# Reading the interface of a minibinder against Bgt-50835

The target is Bgt-50835, a protein of the powdery mildew fungus Blumeria graminis, or possibly one domain of it.

Target sequence: MKLFSISGATTLFYILAPVTAMSDVKYPGLLRVPNPNSYFEFLCPSFITYNKPTLMDKIQMIRRVAGNPQMRDYHPKAFDFHQFNIPGEQLYYPLSAAGAMQDYLVFNTDYVIAGVVTRSILANSEEDYAPCDIIV

Starting minibinder, 74 residues: MKTKYKFELQLLEDGGVDVILLEVTKGKVTKTPEGENKGKIIREEKVTIEAKSNEELRKKLRKEIKKLRKELRQ

The two are predicted to dock like this:
Amino acid sequence: MKLFSISGATTLFYILAPVTAMSDVKYPGLLRVPNPNSYFEFLCPSFITYNKPTLMDKIQMIRRVAGNPQMRDYHPKAFDFHQFNIPGEQLYYPLSAAGAMQDYLVFNTDYVIAGVVTRSILANSEEDYAPCDIIV
Amino acid sequence: MKTKYKFELQLLEDGGVDVILLEVTKGKVTKTPEGENKGKIIREEKVTIEAKSNEELRKKLRKEIKKLRKELRQ
């Protein structure tokens, strides 16, 4: 775990996350996705918010990375933990981190945004991926 | 038990809201990363929220965010 390695130059402080917060989050069957033609914003367990313009900019960067064979180590990876209600294979890509929490953008192979999830480590050392809240 | 959180909410011109954690229980100051969203900040508000879980805290945060957006539309 990296506390301050990459973004740590400007963030010398921990964001305190309650250990029990992740145990209260449950994945429904298929997770609801935002309407791509409407404004949307996500509020994550990390307390970071991601609005549509920011995520669309990230999608454009991801498309460029995925189209570049020299950047294979940075290509989006398959998202295996839960299914958003969106057709096609789901992929994920890192967003920002806050302490021990790491946010990821989830989208399909057509680059339609499905949502945002926050990864954290549970008390039993297992990873948990919790969906971020949609604010419309 | 309940934990006391202080946030700064930054309303952007497009209606988005960045959330900045300022302080958590016992007065210790914790700075969060800068907001992730681009755009001109047109309003800032400070809120204090008590919650016993991350889920409860986010529910209260969502209410505060929606209130801030609604007040802008006057």
């Amino acid at each position: 775990m990296k506390l301050f390695s990459i973004s740590g130059a400007t963030t010398l402080f921990y964001i305190l996350a309650p250990v029990t917060a992740m145990s209260d989050v449950k994945y429904p069957g298929l997770l609801r996705v935002p309407n791509p033609n409407s404004y949307f914003e996500f509020l994550c367990p990390s307390f970071i918010t991601y609005n549509k313009p920011t995520l669309m900019d990230k999608i454009q960067m991801i498309r460029r990375v995925a189209g570049n064979p020299q950047m294979r180590d940075y290509h989006p990876k398959a998202f295996d933990f839960h299914q958003f209600n969106i057709p096609g294979e789901q992929l994920y890509y890192p967003l920002s981190a806050a302490g021990a929490m790491q946010d990821y953008l989830v989208f399909n192979t057509d680059y339609v945004i499905a949502g945002v999830v926050t990864r954290s480590i549970l008390a039993n050392s297992e990873e948990d991926y919790a969906p971020c809240d949609i604010i419309v | 038990m309940k934990t006391k959180y202080k946030f700064e909410l930054q309303l952007l011109e497009d209606g988005g809201v960045d959330v900045i954690l300022l302080e958590v229980t016992k007065g210790k100051v914790t700075k969060t990363p800068e907001g992730e969203n681009k755009g001109k900040i047109i309003r800032e508000e400070k809120v204090t929220i008590e919650a016993k879980s991350n889920e409860e805290l986010r529910k209260k945060l969502r209410k505060e965010i929606k209130k801030l957006r609604k007040e802008l539309r006057q």

The target site consists mainly of strands, with adjoining loops and helical residues. It offers nonpolar surface at L43, P45, F47 and I135, hydrogen-bonding groups at Y39, T49, N51 and T54, and negative charges at E41 and D133. The binder meets it with two strands, a loop and a helix.

All structures here, and every gain, loss or lack of change, are computed rather than measured. Mutations are always in the binder, and each mutant is compared with the parent, the best design so far.

## 1. Y5F+N54F+E55H+R58K

Predicted binding is greatly reduced, and no reliable complex emerges. In the parent, binder N54 hydrogen-bonds to the backbone of target P45, and binder R58 forms a salt bridge with target D133. Phenylalanine lacks the amide and lysine is shorter than arginine, but the four mutations cannot be judged separately.

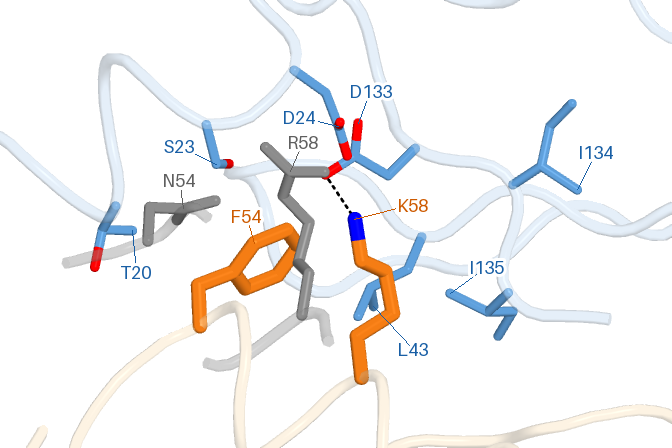
R58K and N54F, with old side chains gray, new ones orange, and target residues including L43, D133 and I135 blue. Dashes in these pictures mark polar contacts in a single prediction; only those that persist from model to model count as bonds in the text.

## 2. F7L+D14Q+E55R

This mutant is far inferior by the score and cannot be placed with confidence. Binder F7 normally rests against target F47, whereas the other two positions make little contact. Losing the aromatic pairing is one possible cause.

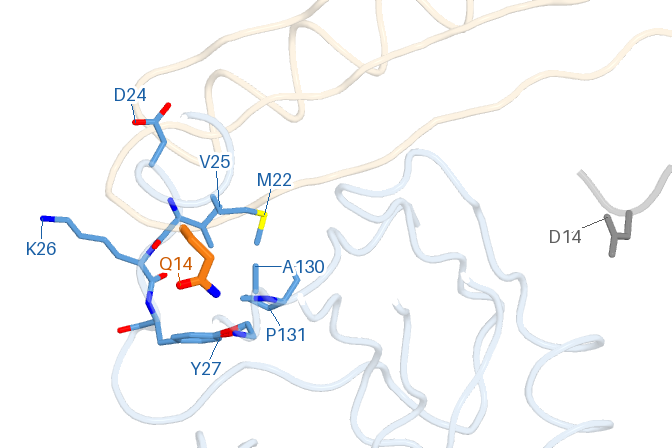
D14Q, overlaid on the parent's pose, with target residues including D24, K26 and Y27.

## 3. R58Y

The predicted effect is negative. Tyrosine still lies against target L43 and P45, and adds contact with F47 and a hydrogen bond to the P45 backbone. However, the salt bridge to target D133 disappears, and binder N54 loses its hold on P45. Extra aromatic packing apparently does not repay these losses.

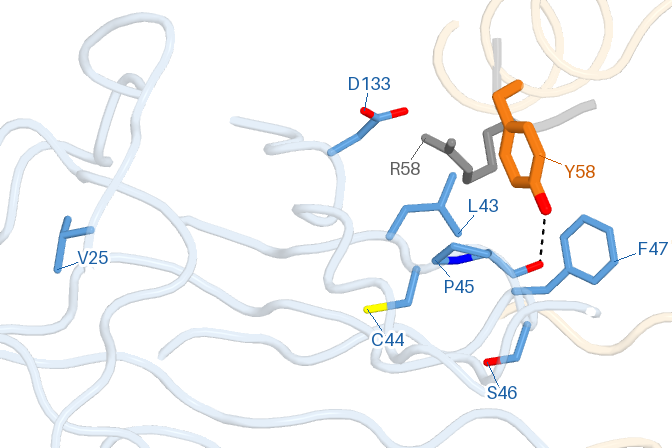
R58Y with target L43, P45, F47 and D133.

## 4. V17G

Predicted binding is sharply reduced, leaving the pose uncertain. In the parent, binder V17 makes backbone hydrogen bonds to target E41 and T49. Glycine has the same backbone groups but is a poor strand former, so it may loosen the strand that presents them.

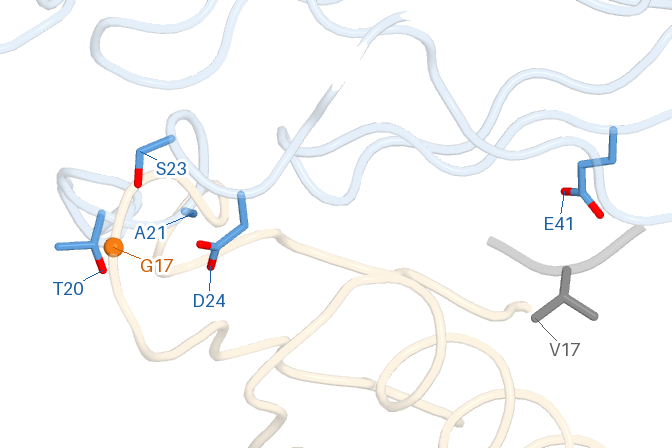
V17G, overlaid on the parent's pose, with target residues including S23, D24 and E41.

## 5. F7V+L12E+K52R+R58L

The predicted effect is strongly negative, with no dependable pose. The binder gives up both the ring that meets target F47 and the charge that pairs with target D133. Either loss could matter, though neither is isolated here.

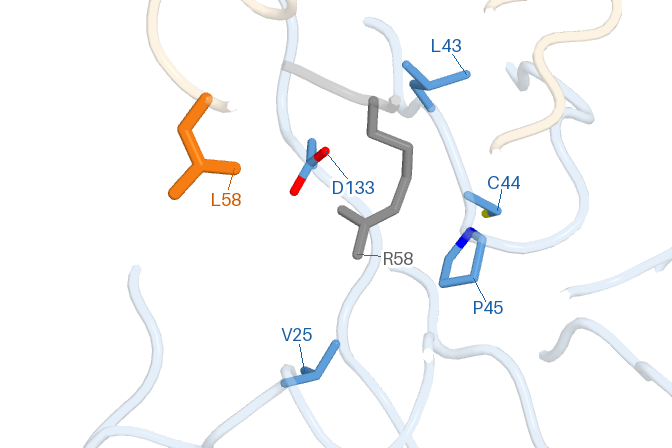
R58L, overlaid on the parent's pose, with target L43, P45 and D133.

## 6. V19A

By the score, this mutant is inferior. Binder V19 sits against target T49, which alanine only grazes. Although the binder helix gains contacts with target F47 and I135, the smaller side chain probably leaves the strand less well packed.

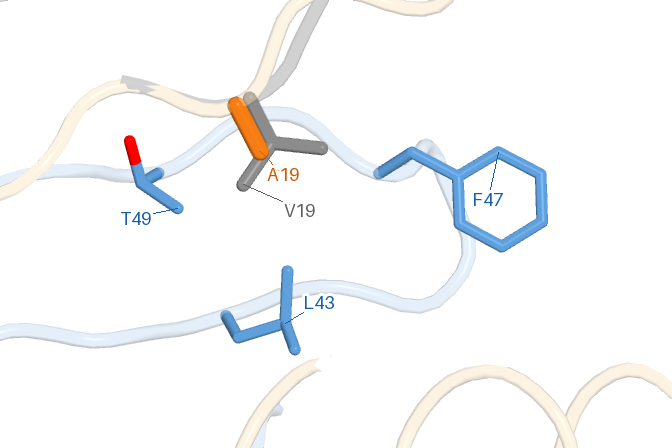
V19A with target L43, F47 and T49.

## 7. D14L+E36Q+E55Q

Predicted binding is much reduced, and the complex is no longer reliably modelled. In the parent, binder E36 lies against target I48, Y50 and S96 and hydrogen-bonds to S96. All three mutations remove a negative charge, but the contacts do not identify the cause.

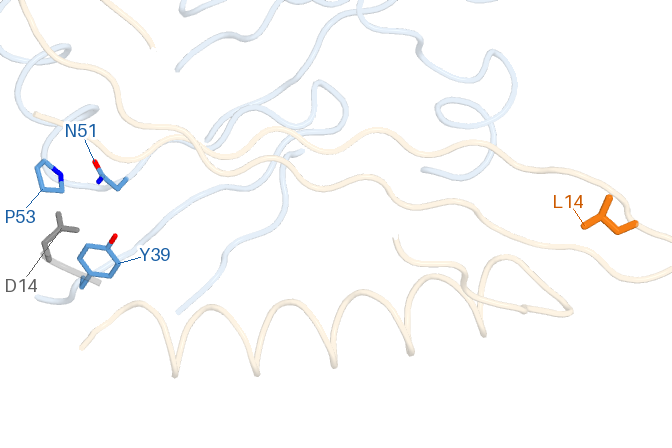
D14L, overlaid on the parent's pose, with target Y39, N51 and P53.

## 8. L21M+E36Q+N54A

Together these have a negative predicted effect. Binder Q36 keeps the hydrogen bond to target S96 but loses the surrounding packing, and binder A54 lets go of target P45. Binder M21 makes fuller contact with target F47, yet the gains seem too small to compensate.

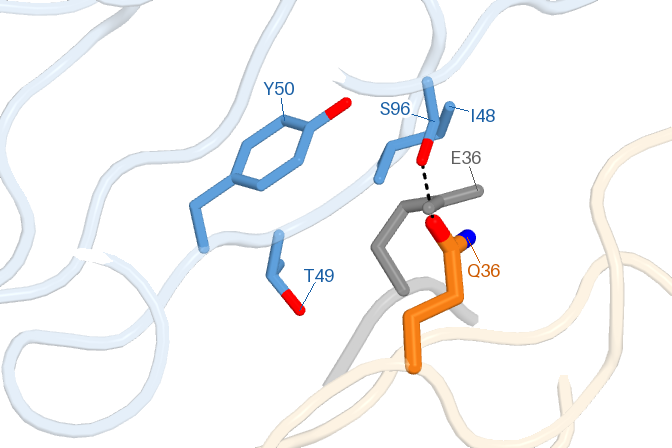
E36Q with target I48, Y50 and S96.

## 9. Y5F+V19Y+K38E

The mutant is markedly inferior by the score, with no trustworthy pose. Tyrosine may be too bulky where binder V19 meets target T49. The charge reversal at binder position 38, beside target N51 and T54, could also contribute.

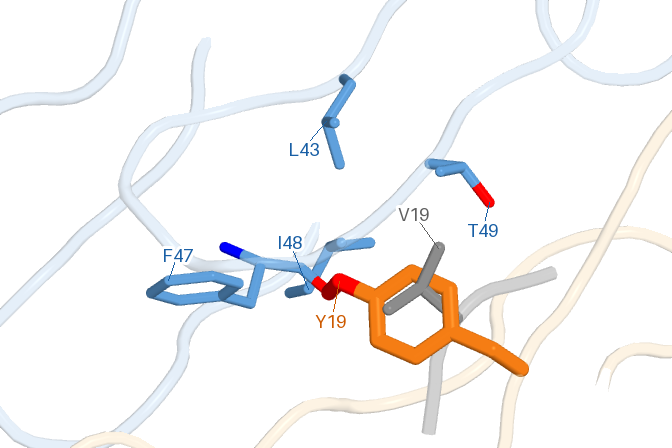
V19Y with target L43, F47 and T49.

## 10. N37H

This single mutation has a large negative predicted effect. Binder N37 hydrogen-bonds to the backbone of target T49 and N51, and also to the T49 and T54 side chains. Histidine still touches T49 and N51 but makes none of these bonds, and neighbouring binder E36 loses packing. The compact amide appears to provide a donor and acceptor geometry that the ring cannot match.

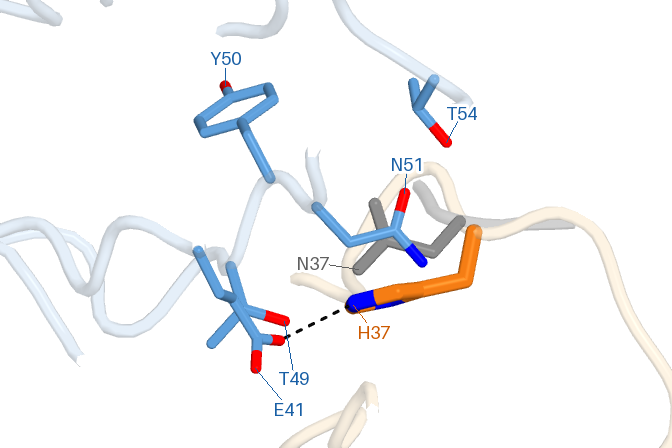
N37H with target T49, Y50, N51 and T54.

## 11. D14L+G15A+V17I+K38M

Predicted binding is severely reduced, and the binder's placement becomes uncertain. Three of these positions only brush the target in the parent, while binder V17 bonds through its backbone, as isoleucine also could. The contacts leave this result unexplained.

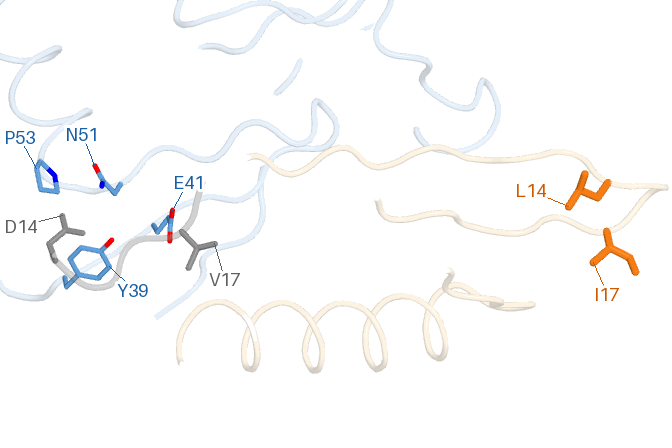
D14L and V17I, overlaid on the parent's pose, with target Y39, E41, N51 and P53.

## 12. K26G

Predicted binding is improved, and this mutant replaces the starting design as the parent. Neither lysine nor glycine at this loop position keeps contact with the target. Elsewhere, binder D18 no longer sits close to the like charge of target E41, so the benefit may be an indirect easing of repulsion.

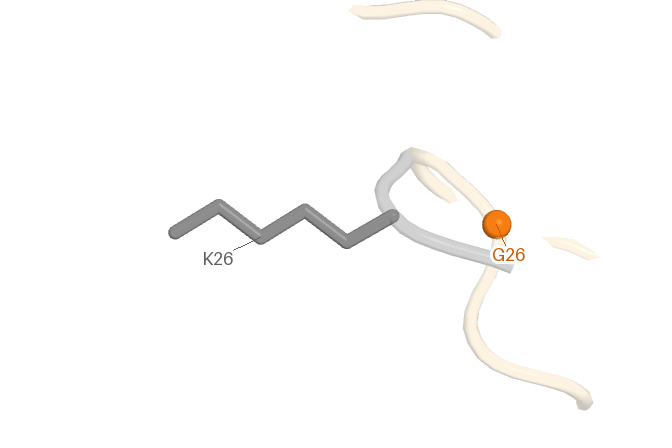
K26G, with no target residue near enough to draw.

## 13. G15Y+G27N+G35S

The mutant is superior by the score, and all three mutations carry forward. Where binder G15 hardly reaches target Y39, tyrosine lies against it and makes a backbone hydrogen bond, plausibly extending the strand pairing. Binder N27 and S35 have no lasting target contact. Contacts also shift elsewhere, with binder P33 replacing E36 against target I48, so the credit cannot go to G15Y alone.

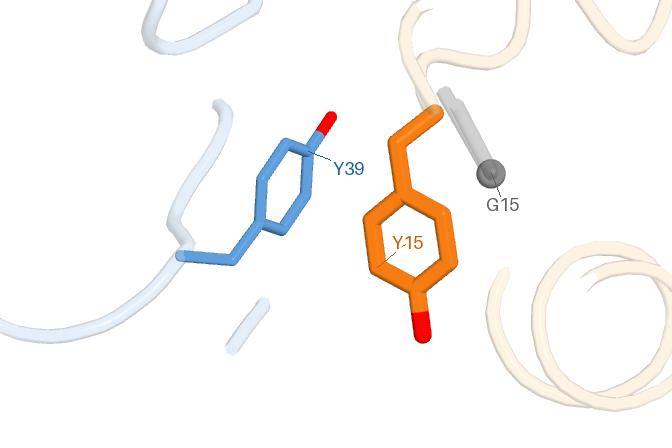
G15Y with target Y39.

## 14. D14E+N37K+K66Y+R69H

The predicted effect is heavily negative, and no convincing complex forms. Removing the binder N37 amide is a likely contributor, given mutant 10. The helix may suffer too, since in the parent binder K66 touches target I135 and binder R69 engages target Y39, E41 and V136.

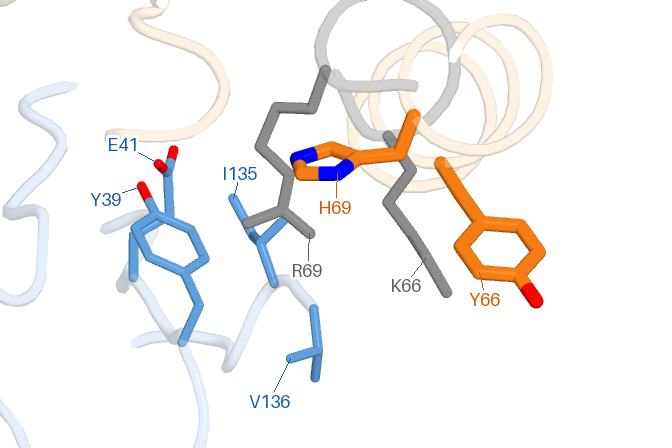
R69H and K66Y with target Y39, E41, I135 and V136.

## 15. Y15D+T25D+L72Y

Predicted binding is essentially unchanged, and the parent stays. Binder D15 keeps both the backbone bond and the packing with target Y39, suggesting that a ring is not required here. The other two positions remain off the interface. The salt bridge from binder R69 to target E41 disappears without evident net cost.

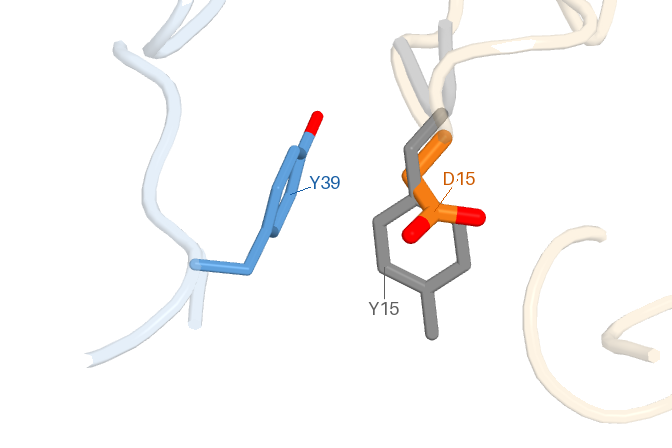
Y15D with target Y39.

## 16. I20V+K28P+L57V+K70R

The predicted effect is positive, and all four mutations are kept. Only binder position 57 steadily touches the target, meeting F47 as either leucine or valine. Binder N54 regains its hydrogen bond to target P45 and settles against P45 and F47, while binder V19 and L21 withdraw from F47. The smaller valine may let the helix seat differently, though the other mutations could act indirectly.

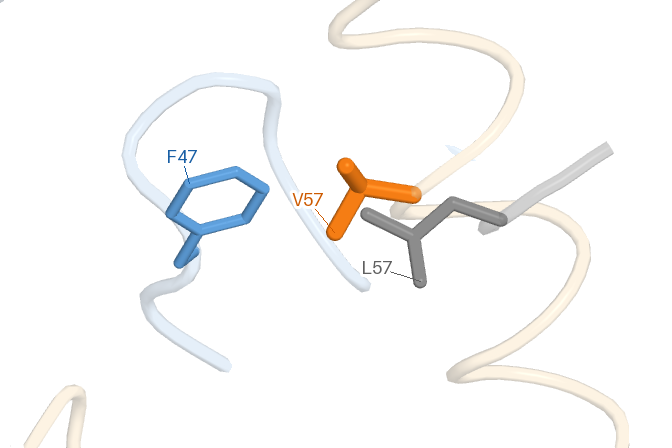
L57V with target F47.

## What the target wants

The best design overall is mutant 16, far superior to the start by the score and with a confidently predicted interface. It carries G15Y+I20V+K26G+G27N+K28P+G35S+L57V+K70R.

Final sequence: MKTKYKFELQLLEDYGVDVVLLEVTGNPVTKTPESENKGKIIREEKVTIEAKSNEEVRKKLRKEIKKLRRELRQ

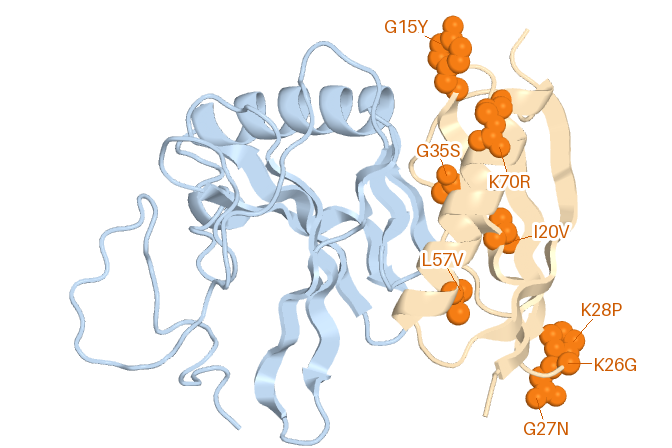
The final complex, with the target pale blue, the binder pale orange, and side chains that differ from the start as orange spheres.

The predictions favor a binder strand whose backbone at positions 15 to 17 bonds to target Y39, E41 and T49. Valine suits binder positions 17 and 19, and position 15 accepts tyrosine or aspartate. In the binder loop, they favor asparagine at 37 for its bonds to target T49, N51 and T54 and, less certainly, glutamate at 36 beside target Y50, K58 and S96.

Hydrophobic binder residues F7, V57, L61 and I65 cover target F47, L43 and I135. Binder N54 holds target P45, and binder R58 and R62 pair with target D133. The roles of binder positions 61, 62 and 65 rest on modelled contacts alone.

The single mutants give the clearest warnings for predicted binding: avoid glycine at binder position 17, alanine at 19, histidine at 37, and trading the charge at 58 for a tyrosine ring.